# Shaping a Minibinder Against VapC

The starting design is an 84-residue helical minibinder that lays its third helix across the target, the ribonuclease VapC from Micrococcales.

Target: MTLVVDASAIAELLLGTQRGRRVAQAVSQEDLVAPQHLTVEVVSVLRGWYLGGHITDQEARQALQEFTLLGVRELPGVDLLDAVWDLRNNVSVYDAMYVALARELECRLLSLDARLIKAVPGTVIAP

Starting binder: MLKEESKEKIYEIIKELFGVLSKIIMDDEEAKKYIDKLIELLESGNPNQLFLFLLFIAMNYGLKGPKADEIKKLVQKIYKILKK

Co-folded model of the target and the binder:
């Protein structure tokens, strides 16, 4: 089955947190897809954890290497712009791209971001 | 795509993993399900899905204890092959 994943889910999966274990169960047999900006966002999330003192440089580098092994299929969003714009009052443009992709593919978006889950219930699910 | 030599190395590690996983789970049929899935993913040439499923196994069974350390070591051996 296809599942859209965002950077919150991917980062905790790669870092092996308690929430990451729940992500691992939810995604273990799924085909993972995301918008093309997922890569930048994953790096950004890991940087935040590093600057916050939650992970070491070595842990971040290991997570980045493992990210490439996941092979998340990153899809262009140029055909989703109207759907993204329609969400402009609900969520950020970055988040709207994930939601729009999930709706286009008729699948769910797996996220650990409580605000995004609340903002778009039914489309965005927690593990 | 995995080279045939790499697939053979991974096969041997999966056999070891079955033995360790059977001892931890105490249910040969459940352990066999994980191993059959790993073999299926290896034979299909799907290294990303193989890695994802290995990560799932490591997170569920590789946390603590001497048997868990064996799981982690075996999974890491496969990761090193997959990175090549």

Binder residues F51, L52, L55, F56 and M59 form a nonpolar strip along the target's surface, with N48, Q49 and N60 making hydrogen bonds at its ends. All structures and binding outcomes here are computed, and none has been tested experimentally. Each round swaps residues in the parent, the best design so far.

## Round 1: N60→E

Binder N60, on helix 3, hydrogen-bonds to target Q25. The swap to glutamate is predicted to boost binding and is carried forward. E60 keeps that bond and adds a salt bridge to target R21, which probably outweighs the contact lost between binder M59 and target A24.

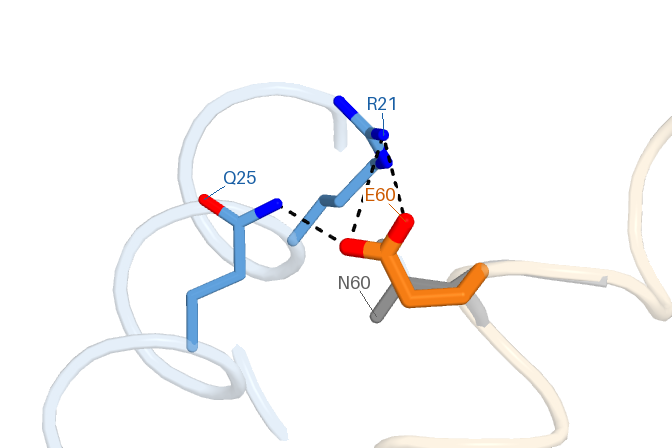
N60→E beside target R21 and Q25, with the old side chain gray, the new one orange and target residues blue. Each close-up shows one of several predicted models, with close polar atoms joined by dashes; the text goes by what most predictions agree on, which may be fewer bonds.

## Round 2: L52→H

Binder L52, in the middle of the strip, rests against target V27, S28 and L32. With histidine, the design ranks far worse and is dropped. It cannot be placed reliably on the target, perhaps because a polar ring suits this greasy patch poorly.

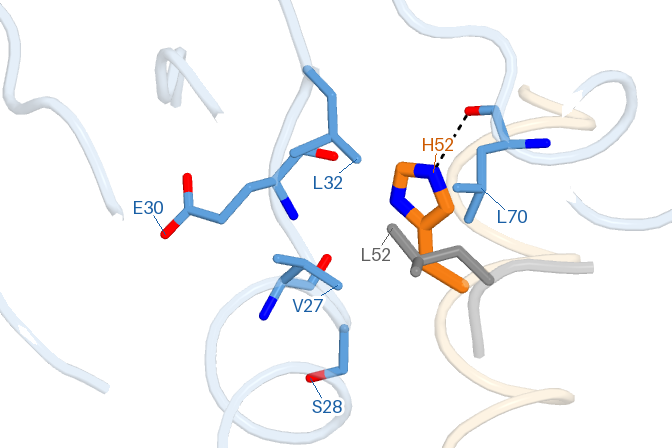
L52→H near target V27, S28, L32 and L70.

## Round 3: L41→Y

Binder L41, on helix 2, has no lasting contact with the target. Predicted affinity is higher with tyrosine, giving a new parent. Y41 only grazes target S28 and Q29, so the benefit may be indirect: binder L52 now reaches target L70 and binder F56 reaches target A24, although binder Q49 loses a hydrogen bond to target D31.

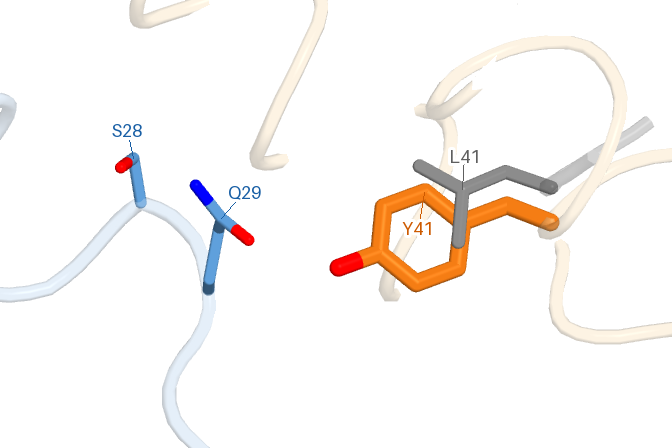
L41→Y near target S28 and Q29.

## Round 4: Q49→N and M59→N

Binder Q49 hydrogen-bonds to the backbone of target E30, while binder M59 lies against target G16, G20 and R21. Together the swaps are predicted to diminish binding sharply, and the parent stays. No dependable binding geometry emerges. Shorter reach at 49 or lost nonpolar surface at 59 could be responsible.

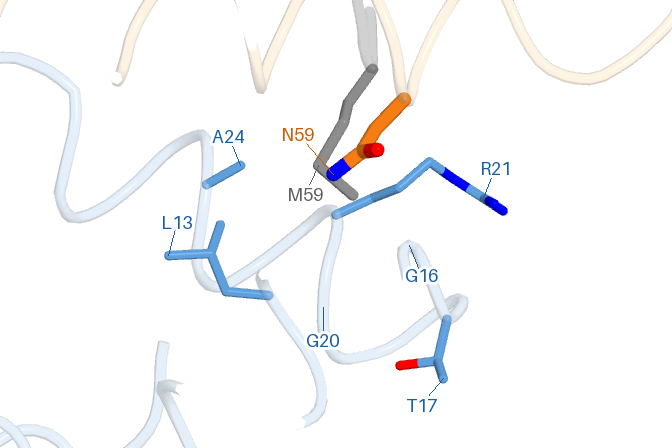
M59→N near target G16, G20 and R21.

## Round 5: Q49→K

Binder Q49, with its bond to the target's E30 backbone, now changes alone. Lysine is predicted to be helpful and is kept. K49 bonds to the backbone of target Q29 instead and forms a salt bridge with target D31. A long, positive side chain seems well matched to this acidic stretch.

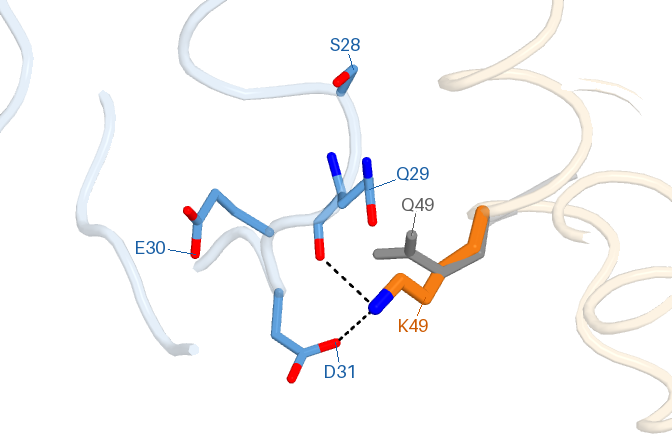
Q49→K beside target Q29, E30 and D31.

## Round 6: K37→I and M59→L

Binder K37, on helix 2, leans on target Q29, and binder M59 currently touches target L13, G16, G20 and R21. The pair ranks better and becomes the parent. I37 still meets Q29, while L59 retains only G16 and R21. The contacts do not explain the gain, and neither swap can take sole credit.

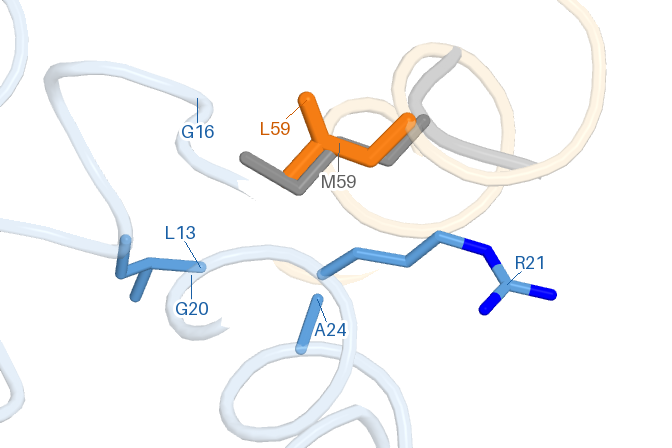
M59→L near target L13, G16, G20 and R21.

## Round 7: L52→S

In the parent, binder L52 nestles among target V27, S28, L32 and L70. Serine lowers predicted affinity, so leucine stays. S52 merely brushes V27, S28 and L70, likely leaving the patch underfilled. New contacts from binder K49 to target Q29 and binder K83 to target Q65 do not compensate.

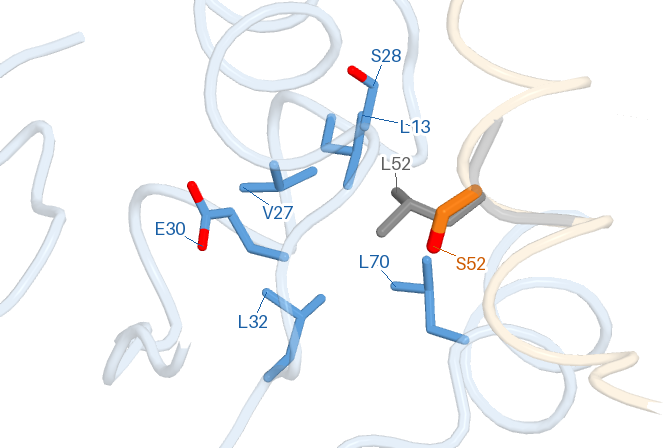
L52→S among target V27, S28, L32 and L70.

## Round 8: F53→Y

Binder F53, on helix 3, covers target S28 and Q29. Tyrosine ranks about the same and is not adopted. Its ring meets the same residues, and the added hydroxyl appears to contribute little.

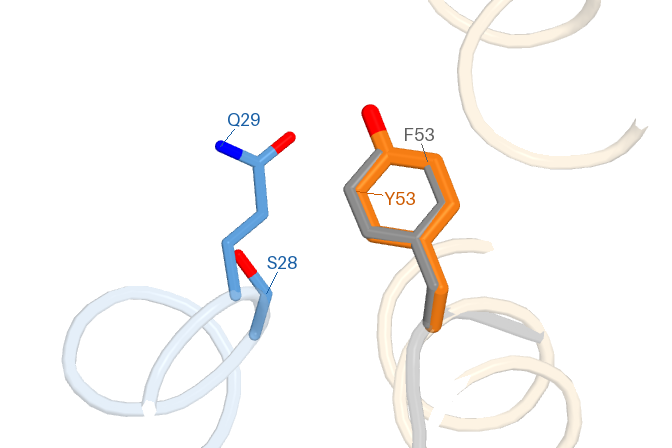
F53→Y beside target S28 and Q29.

## Round 9: F53→N and E60→W

Binder F53 rests on target S28 and Q29, and binder E60 engages target R21 and Q25. This combination is predicted to be very harmful and is discarded.

N53 hydrogen-bonds to Q29 and the S28 backbone. W60 touches Q25 but loses the hydrogen bond and the R21 salt bridge. Binder L63 gains contact with R21, while binder K49 loses its backbone bond to Q29. The missing charge pair is a plausible cause, though removing the ring at 53 may also matter.

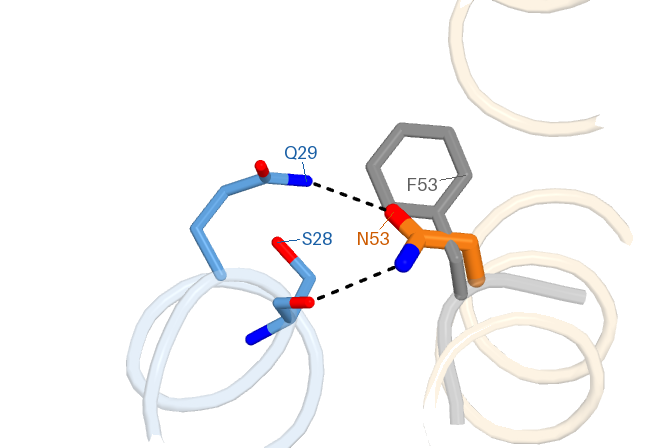
F53→N beside target S28 and Q29.

## Round 10: Q76→N

Binder Q76, on helix 4, just skims target Q62. Shortening it leaves predicted affinity essentially unchanged, and the parent stands. N76 has no consistent target contact, suggesting that the original touch matters little.

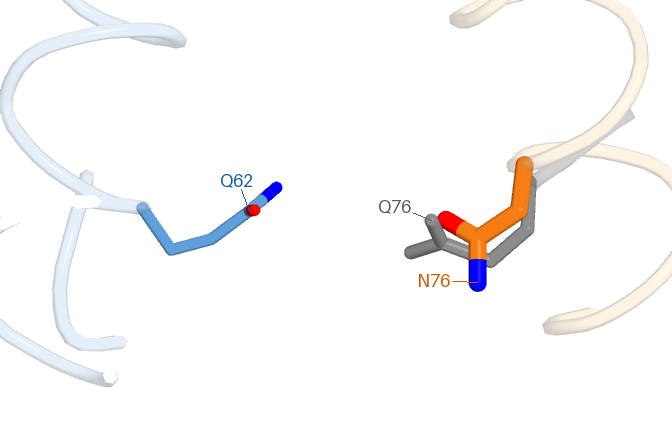
Q76→N near target Q62.

## Round 11: F53→Y and F56→Y

Binder F53 contacts target S28 and Q29, while binder F56 spans target A24, Q25 and S28. The double swap is predicted to be harmless but brings no gain, so it is set aside. Both tyrosines preserve those contacts, which suggests that the rings do the work.

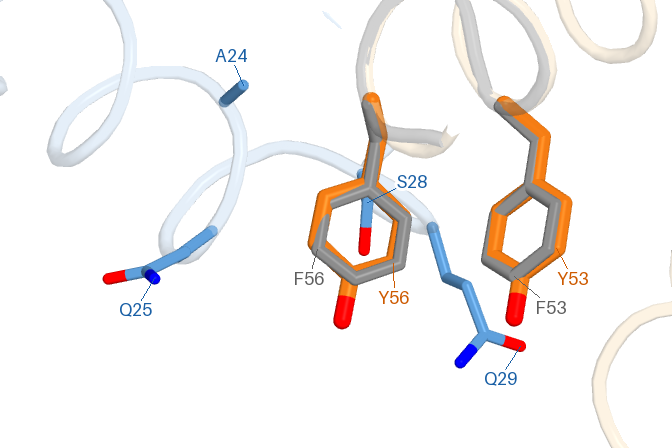
F53→Y and F56→Y beside target A24, Q25, S28 and Q29.

## Round 12: L55→K and Y79→R

Binder L55, on helix 3, touches target L13, and binder Y79, on helix 4, grazes target E66. The two swaps are predicted to boost binding, and both enter the parent.

K55 lies along target L13 and L14 and hydrogen-bonds to the L14 backbone. R79 settles against target Q62 and E66, and both new residues form salt bridges with E66. Lysine's carbon chain can cover nonpolar surface while its tip reaches an acid. Charge pairing probably helps, but the swaps' individual contributions are unknown.

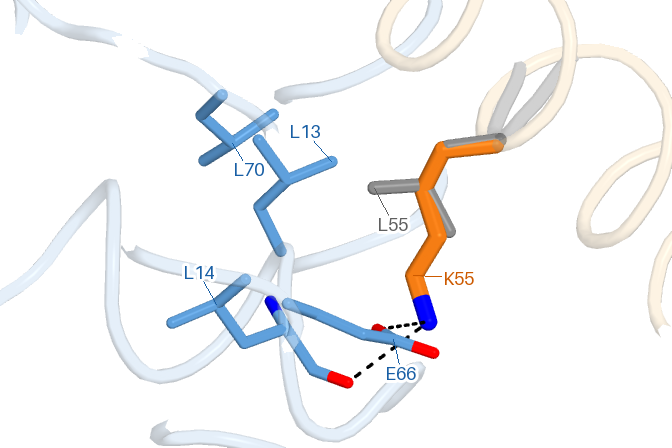
L55→K beside target L13, L14 and E66.

## Round 13: I35→K and N48→H

Binder I35, on helix 2, makes no regular target contact. Binder N48, on helix 3, hydrogen-bonds to the backbone of target L69 and touches target L70 and G71. The result ranks level with the parent, which is retained. K35 stays clear of the target, and H48 preserves asparagine's interactions while also leaning on L69, so it seems a workable substitute. Binder K49 gains a bond to the target's E30 backbone.

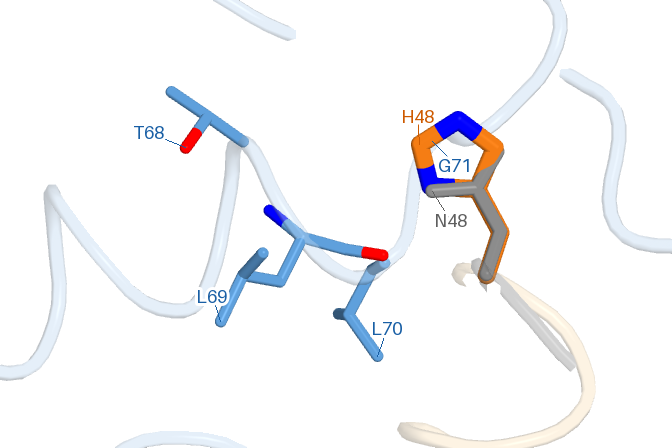
N48→H beside target L69, L70 and G71.

## Round 14: V75→Y

Binder V75, on helix 4, does not consistently reach the target. Predicted affinity hardly moves with tyrosine, and valine remains. Y75 does hydrogen-bond to target E66, but that acid already pairs with binder K55 and R79, so another partner may add little.

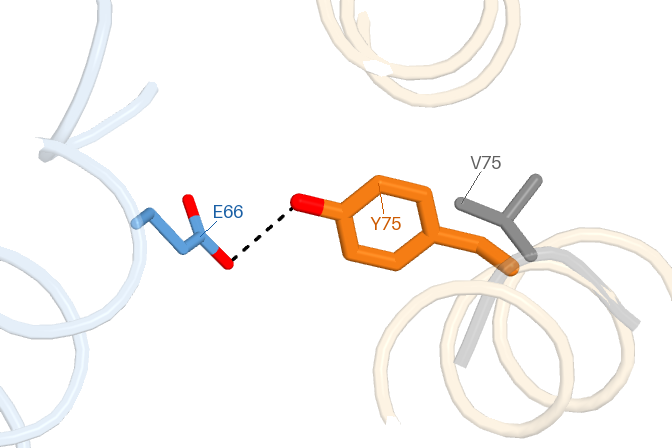
V75→Y near target E66.

## Round 15: N48→Q and E60→D

Binder N48 bonds to the target's L69 backbone, and binder E60 makes both polar and packing contacts with target R21 and Q25. The variant ranks much worse and goes no further.

Q48 still touches target L70 and G71 but loses the backbone bond. D60 keeps the salt bridge and hydrogen bond without nestling against either partner. Side-chain length apparently matters even when chemistry is conserved, though either swap could be behind the drop.

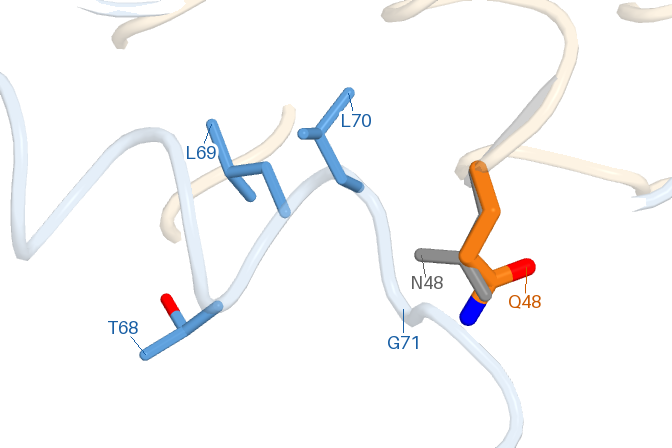
N48→Q beside target L69, L70 and G71.

## Round 16: L52→M and L82→E

Binder L52 sits among target V27, S28, L32 and L70, while binder L82, on helix 4, brushes target L69. The pair is predicted to diminish binding, so the parent holds.

M52 keeps V27 and S28 but trades L32 and L70 for target L13 and A24. E82 makes no persistent contact, and binder R79 no longer rests against target Q62 and E66. A poorer fit at 52 or disturbance around helix 4 could explain the result.

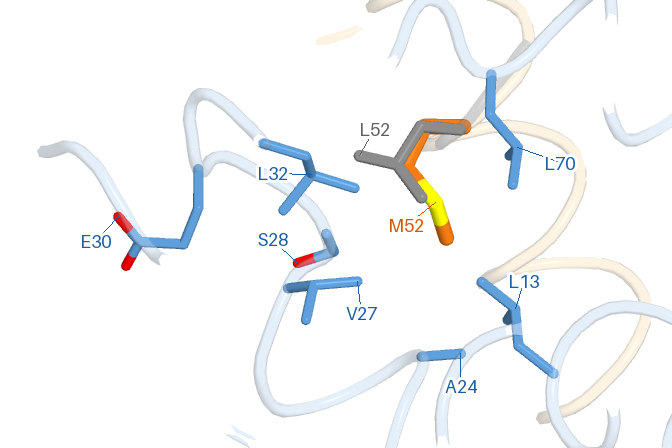
L52→M among target L13, A24, V27, S28, L32 and L70.

## Round 17: F53→Y

Binder F53 still lies over target S28 and Q29, now in a parent carrying K55 and R79. Tyrosine again makes no real difference to the ranking and is not kept. It touches the same residues, consistent with either ring serving here.

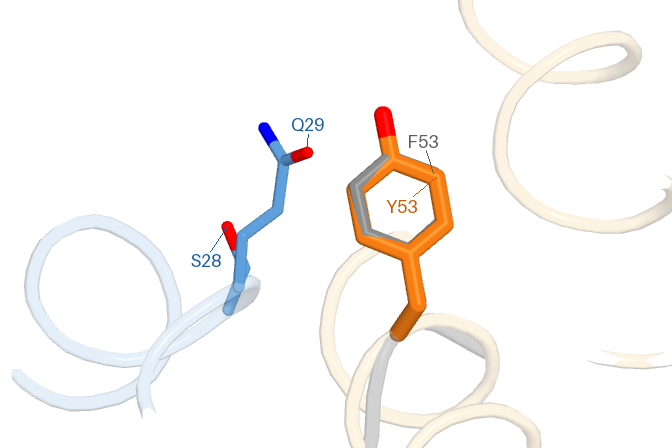
F53→Y against target S28 and Q29.

## What VapC wants from a binder

The best design comes from round 12 and carries K37→I, L41→Y, Q49→K, L55→K, M59→L, E60 in place of N60, and Y79→R. It ranks far better than the start, with a confidently predicted interface.

Final binder: MLKEESKEKIYEIIKELFGVLSKIIMDDEEAKKYIDILIEYLESGNPNKLFLFLKFIALEYGLKGPKADEIKKLVQKIRKILKK

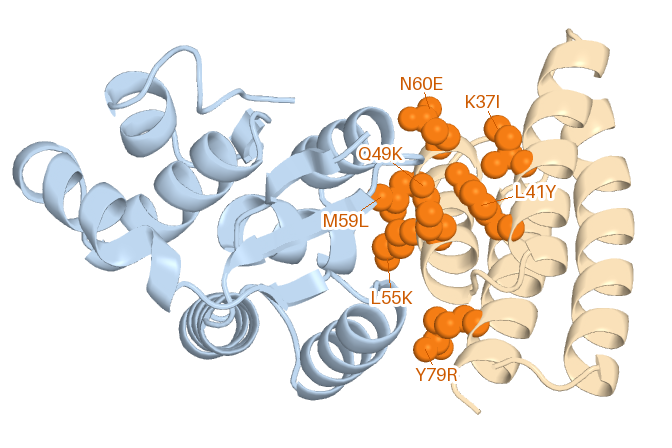
The final complex, with the target pale blue, the binder pale orange and side chains that differ from the start as orange spheres.

The predictions favor a nonpolar core on binder helix 3. Leucine at 52 suits the patch around target V27, L32 and L70, and binder F51, never varied, covers target E66, L69 and L70. Either phenylalanine or tyrosine serves at binder positions 53 and 56, and leucine fits at 59. On helix 2, Y41 appears to help indirectly, while I37 rests on target Q29.

Around that core, the predictions favor long, complementary charges: binder E60 for target R21, binder K49 for target D31, and binder K55 and R79 for target E66. Binder position 48 seems to need a hydrogen bond to the target's L69 backbone, which asparagine or histidine supplies.

The clearest things to avoid are small or polar residues at binder position 52. Q48, N49, M52, N53, N59, D60, W60 and E82 in the binder also warrant caution, although each ranks worse only as part of a pair.